The target was the 4-vinyl reductase 4VR domain-containing protein.

Target sequence: MGKNGSGEEKEFLMWDAIFSIEEGRRKLGEEMPVAFYRMFEYSIRDTLIEMVGKERMIQIFRTAGEKAGREFYQRNLDGSLMLNDFLGQLQQKLLDYKVGMLRVEKFDVQTGHAVLTVGEDLDCSGFPDFGETVCNYDEGFIAGILKAYTQKEYVVTEIDCWANGSDVCRFDARVLKEG

Starting minibinder sequence: QIIYLNQPTLAELVEWSRADERRARREGTAAGRERAERRRRKRMLRLVQPSPDPELVAAYARYNVARYGGLEPELAAAVRARLARHDYPPPPLN

A model of the two together, with the target as the first chain:
Amino acid sequence: MGKNGSGEEKEFLMWDAIFSIEEGRRKLGEEMPVAFYRMFEYSIRDTLIEMVGKERMIQIFRTAGEKAGREFYQRNLDGSLMLNDFLGQLQQKLLDYKVGMLRVEKFDVQTGHAVLTVGEDLDCSGFPDFGETVCNYDEGFIAGILKAYTQKEYVVTEIDCWANGSDVCRFDARVLKEG
Amino acid sequence: QIIYLNQPTLAELVEWSRADERRARREGTAAGRERAERRRRKRMLRLVQPSPDPELVAAYARYNVARYGGLEPELAAAVRARLARHDYPPPPLN
Repeated sequence: MGKNGSGEEKEFLMWDAIFSIEEGRRKLGEEMPVAFYRMFEYSIRDTLIEMVGKERMIQIFRTAGEKAGREFYQRNLDGSLMLNDFLGQLQQKLLDYKVGMLRVEKFDVQTGHAVLTVGEDLDCSGFPDFGETVCNYDEGFIAGILKAYTQKEYVVTEIDCWANGSDVCRFDARVLKEG
Repeated sequence: QIIYLNQPTLAELVEWSRADERRARREGTAAGRERAERRRRKRMLRLVQPSPDPELVAAYARYNVARYGGLEPELAAAVRARLARHDYPPPPLN
């Protein structure tokens, strides 16, 4: 593994490759059915539960989501925007990518505590009520974006989901206390 | 403390309630109707919990009374308590 001049390992050279789409998909384009996205995500989720258990699966998805959220921020979002404008840009970008309809129910600027909702969430909207939340990748994704913007470590927990009988995904985001 | 509030509109809440009805009708089972009722109760509860918009709470409560005949006593008490915190008179809930 090579290192760049920053001393940081470039484990994710794949990120540049992931966004190189047009040369290889001239006829089919950049879009695919939601069901195919979910087939990939949930087959991996089920396999992880079987192989390493639910708690470890959650950690893996949150870690993967955090990496993707940081990359999403770097490629799509302007960190120089003030909070309201930043959140509006994030909302529009998630809508453009058809990830979901972001709303901000609360953002306490002093504490960093936020409650965010995602309507028509790519991962889970339409699911039957299984009695639990399932969007662990989203937890990481939001945490990665908030960390990149605020420079503070976040813990993000989904507290509502289609899978637990709710209309939207709802995420409780809190700054992690040092200790 | 700054709060950015982006609650669902009354129209969205009503549409979600009607979608629950359609889903329950397609299933045609007691279990399906119970799921629709649970979703409706949770929707109202989520609206009253840490919500600064008493007018929306009252409006959706009125919709539930008109459409479904009233709120269960525990839910009605939660609605009354939330509205009282905002000095907002409750509509009829039963």

All structures and binding outcomes described here were predicted by computer rather than measured.

In the first round, the binder's Arg43→Met variant was predicted to lose much of its affinity for the target. Arg43, in helix 2, had rested against the target's Asp167 and formed a salt bridge with it. Methionine is long but uncharged, so the loss of that pairing was the likely cause, although the variant could not be placed reliably on the target. The starting design remained the baseline.

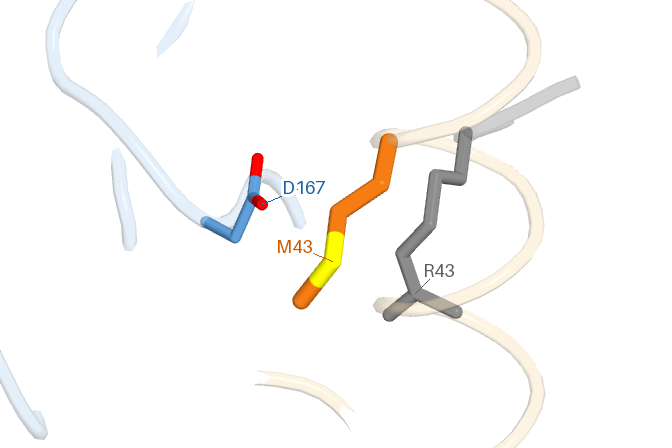
Arg43→Met near the target's Asp167, with the old side chain in gray, the new one in orange and the target in blue. The close-ups each come from a single predicted structure, whose polar contacts are dashed; the text counts only contacts that most of the models share.

Tyr4→Asp, applied to the binder's first strand, yielded a looser predicted binder and was dropped. Tyr4 had only grazed the target's Asn84, Val104 and Glu105, and the variant's binding mode was uncertain. A new negative charge near Glu105 may have been unfavorable.

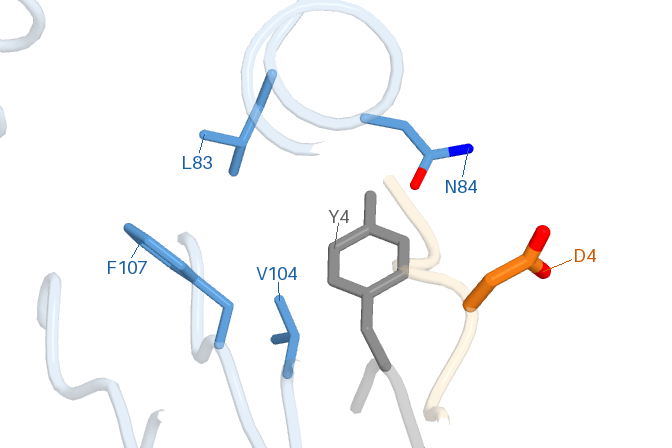
Tyr4→Asp with the target's Leu83, Asn84, Val104 and Phe107.

With Gln7→Met in place, modelled binding was weaker than for the baseline. This binder loop residue had made only glancing contact with the target's Arg103, and no dependable pose emerged for the variant. The contacts did not explain the loss.

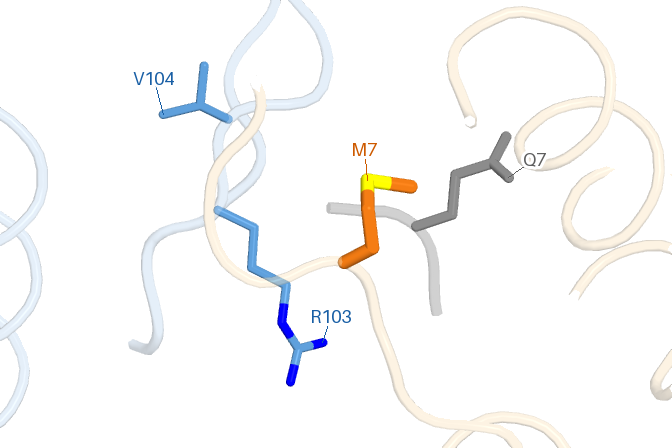
Gln7→Met beside the target's Arg103 and Val104.

Lys42→Leu rendered the binder far less sticky in the prediction. From helix 2, Lys42 had formed a salt bridge with the target's Asp160 and hydrogen bonds with Ser166 and Asn164, including the latter's backbone. Leucine's side chain can do none of this, which probably explained why the variant found no convincing position.

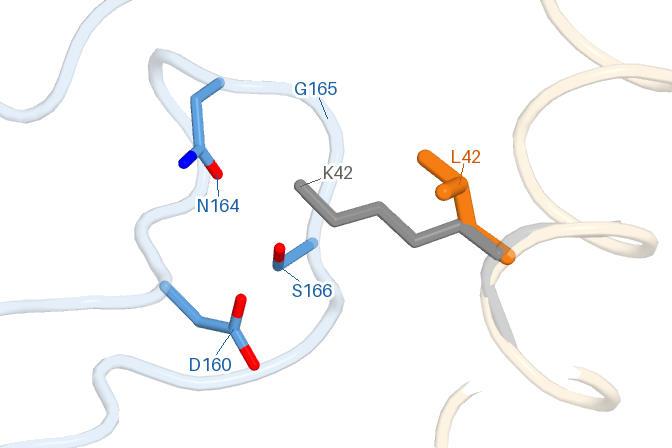
Lys42→Leu, laid onto the earlier design's pose, with the target's Asp160, Asn164, Gly165 and Ser166.

The Arg39→Trp variant was expected to lose a great deal of affinity. Arg39, also in helix 2, had lain against the target's Gly165 and paired with Asp167. A bulky, neutral indole cannot replace that salt bridge, but without a trustworthy pose the effects of size and charge could not be separated. The baseline was still the starting design.

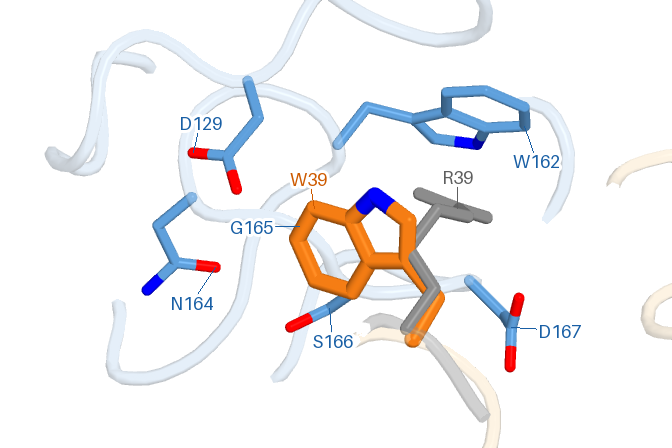
Arg39→Trp, laid onto the earlier design's pose, with target residues including Trp162, Gly165 and Asp167.

Pro8→Val, in the loop after the binder's first strand, yielded a much tighter predicted binder and became the baseline. Both residues merely brushed the target's Arg103, so local contacts did not account for the gain. Elsewhere, the binder's Ile2 now packed against the target's Asp108. Removing proline's backbone constraint may have let the strand settle better.

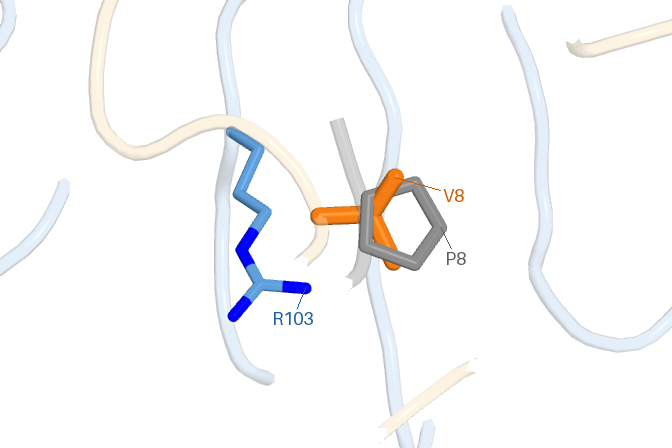
Pro8→Val beside the target's Arg103.

With Arg23→Leu in helix 1, computed binding was far weaker than for the new baseline. Arg23 had lain against the target's Trp162, whereas leucine made no lasting contact, suggesting a lost cation–π interaction. The binder's Trp16 also left the target's Asp167 and Val168, and its Arg39 touched Asp167 without a salt bridge. A new bridge from the binder's Arg38 to the target's Asp129 evidently did not compensate.

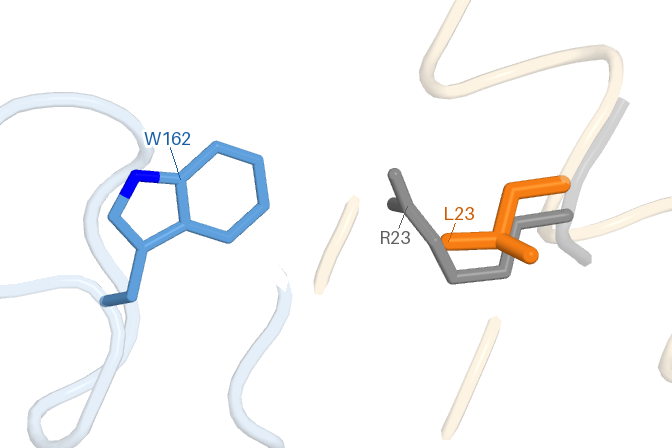
Arg23→Leu beside the target's Trp162.

Asn6→Gly made the binder stickier in the model and was carried forward with Val8. In the binder's loop, Asn6 had hydrogen-bonded to the target's Gln91 and engaged Arg103 through packing and a backbone hydrogen bond. Glycine only skimmed Arg103 and Val104, and the binder's Gln7 lost its hydrogen bond to the Val104 backbone. The contacts thus offered no explanation, though glycine's flexibility may have relieved strain.

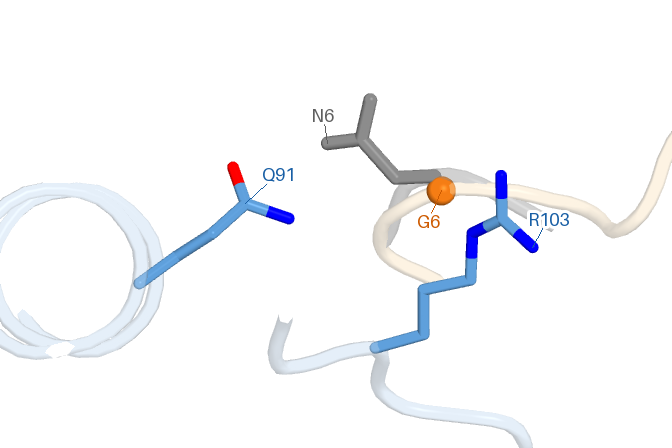
Asn6→Gly with the target's Gln91 and Arg103.

The Trp16→Asn variant suffered a large drop in predicted affinity and was set aside. The broad ring of Trp16, in helix 1, had covered the target's Asp167 and Val168, while the small asparagine scarcely reached Asp167. The binder's Arg39 lost its Asp167 salt bridge and its contact with the target's Trp162, and the binder's Arg43 stopped packing against Asp167. Despite some new contacts elsewhere, the pattern suggested that tryptophan helped organize this patch.

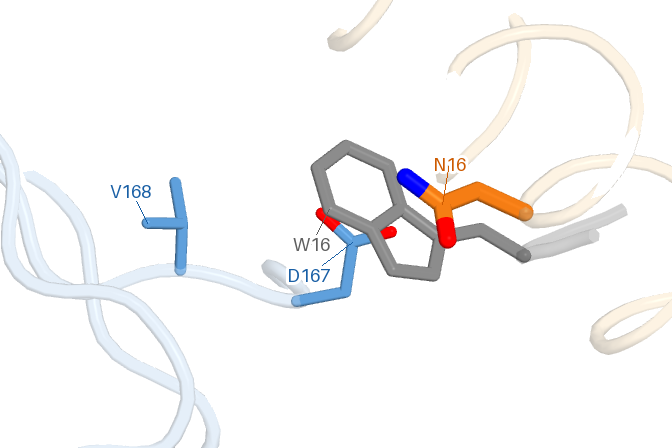
Trp16→Asn with the target's Asp167 and Val168.

Pro50→Tyr, applied to helix 2, yielded a tighter predicted binder. Proline had hardly reached the target's Glu105, but tyrosine packed against Glu105, Val115 and Arg170. Its ring probably helped by covering the valine and the aliphatic parts of the two charged side chains. Tyr50 joined Gly6 and Val8 in the baseline.

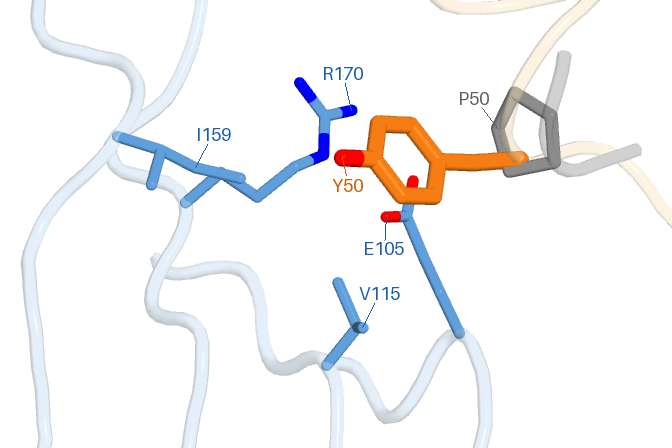
Pro50→Tyr with the target's Glu105, Val115, Ile159 and Arg170.

With Arg23→Phe in place, modelled binding was much weaker than for the baseline. Like leucine at this helix 1 position, phenylalanine failed to hold the contact with the target's Trp162. Neither an aliphatic nor an aromatic replacement sufficed, implying that arginine's reach, charge or both mattered.

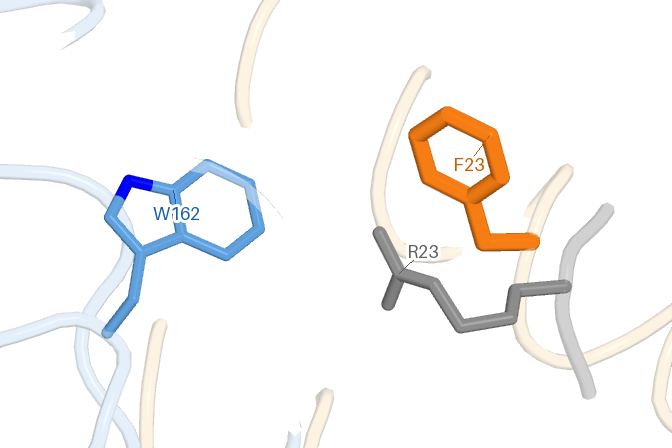
Arg23→Phe beside the target's Trp162.

Leu5→Val left the binder about as sticky as before in the prediction, and leucine was retained. In the binder's first strand, valine preserved the backbone hydrogen bond with the target's Val104 and the packing against Leu87 and Val104, losing only the contact with Gln91. A smaller hydrophobic side chain appeared adequate.

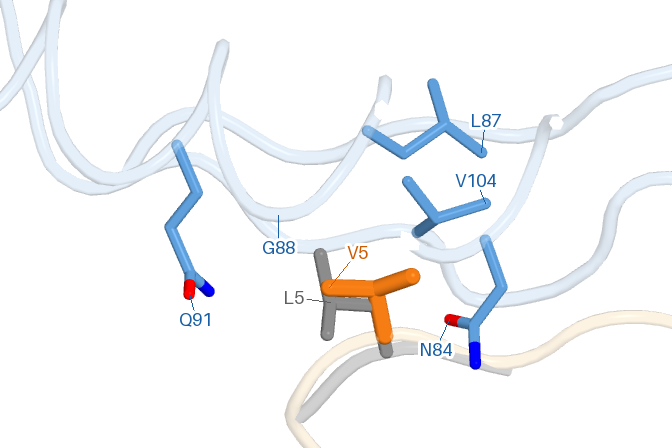
Leu5→Val with target residues including Leu87, Gln91 and Val104.

The Arg46→Tyr variant was predicted to lose affinity sharply and was discarded. Arg46, in helix 2, had formed a salt bridge with the target's Asp160 and packed against both Asp160 and the like-charged Arg170. Tyrosine still touched Arg170, and it packed against and hydrogen-bonded to the target's Glu105, but it abandoned Asp160. That pairing seemed to outweigh both the new contacts and any relief from repulsion.

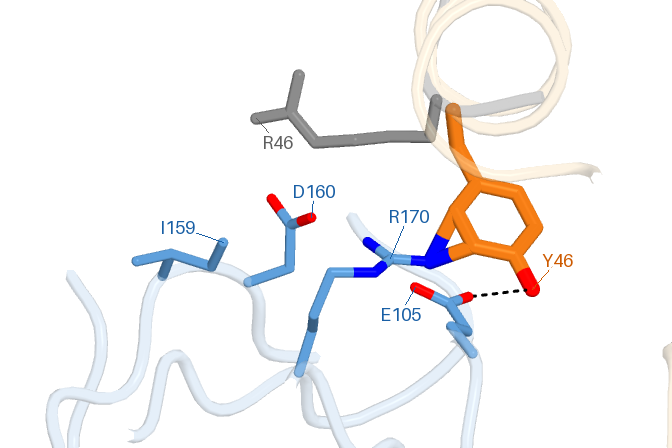
Arg46→Tyr with the target's Glu105, Ile159, Asp160 and Arg170.

Gln1→Met, at the binder's amino terminus, yielded predicted binding roughly equivalent to the baseline and was not adopted. Packing against the target's Val109 disappeared, but the hydrogen bond between their backbones persisted. The side chain probably contributed little.

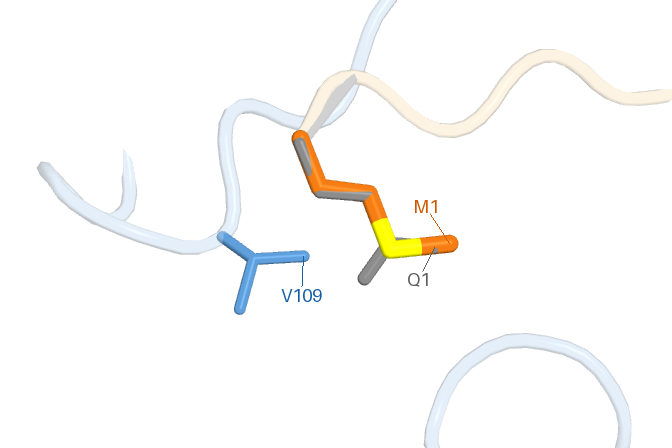
Gln1→Met beside the target's Val109.

With Tyr50→Asp in helix 2, computed binding was far weaker, so tyrosine stayed. Aspartate gained a salt bridge with the target's Arg170, but it gave up the ring's packing against Glu105, Val115 and Arg170 and put a negative charge near Glu105. Broad, neutral coverage apparently suited this patch of mixed charge better than an ion pair did.

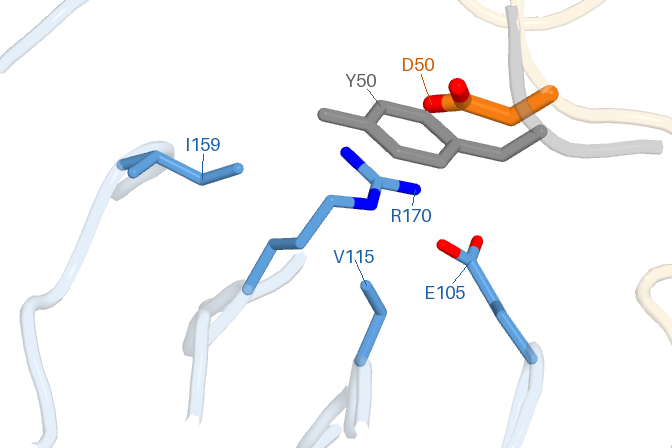
Tyr50→Asp with the target's Glu105, Val115, Ile159 and Arg170.

Trp16→Arg rendered the binder less sticky in the model and was not kept. From helix 1, arginine packed and formed a salt bridge with the target's Asp167, but lost Val168 and approached the target's positive Arg103. The binder's Arg39 gave up its own Asp167 bridge for contacts with the target's Gly165 and Ser166, hinting at competition for the same carboxylate. The binder's Arg23 also left the target's Trp162, and its Lys42 lost a hydrogen bond to Asn164.

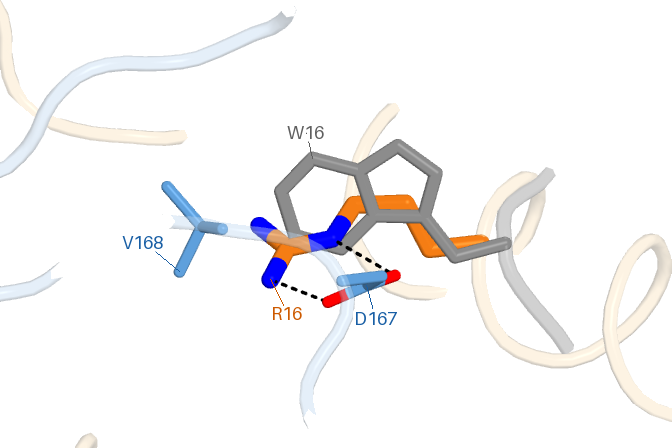
Trp16→Arg with the target's Asp167 and Val168.

The best design carried Asn6→Gly/Pro8→Val/Pro50→Tyr. It had a confidently modelled interface and was predicted to bind far better than the starting design.

Final sequence: QIIYLGQVTLAELVEWSRADERRARREGTAAGRERAERRRRKRMLRLVQYSPDPELVAAYARYNVARYGGLEPELAAAVRARLARHDYPPPPLN

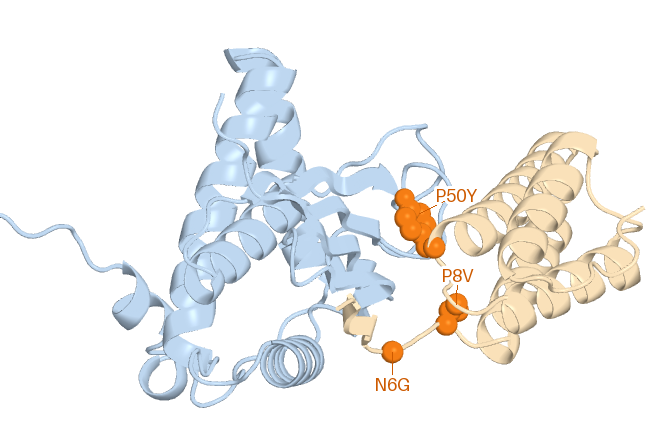
The final complex, with the target in pale blue, the binder in pale orange and the Asn6→Gly/Pro8→Val/Pro50→Tyr substitutions as orange spheres.

Taken together, the predictions favored a binder that met the target's acidic residues with long, positive side chains: Lys42 and Arg46 for Asp160, and Arg39 and Arg43 for Asp167. Each hydrophobic or aromatic substitution tried at these positions was very costly. The predictions also favored Arg23 against the target's Trp162, and large aromatic side chains at binder positions 16 and 50, with tryptophan over the target's Asp167 and Val168 and tyrosine over its Glu105, Val115 and Arg170.

At the binder's amino terminus, the favored design paired its backbone with the target's Val104, Phe107 and Val109, supported by hydrophobic residues at binder positions 3 and 5. Position 5 accepted leucine or valine, and position 1 glutamine or methionine. The following loop did best with Gly6, Gln7 and Val8, perhaps for conformational reasons. The changes to avoid were placing aspartate near the target's Glu105, removing the positive partners of Asp160 and Asp167, and trading broad aromatic packing for a new salt bridge.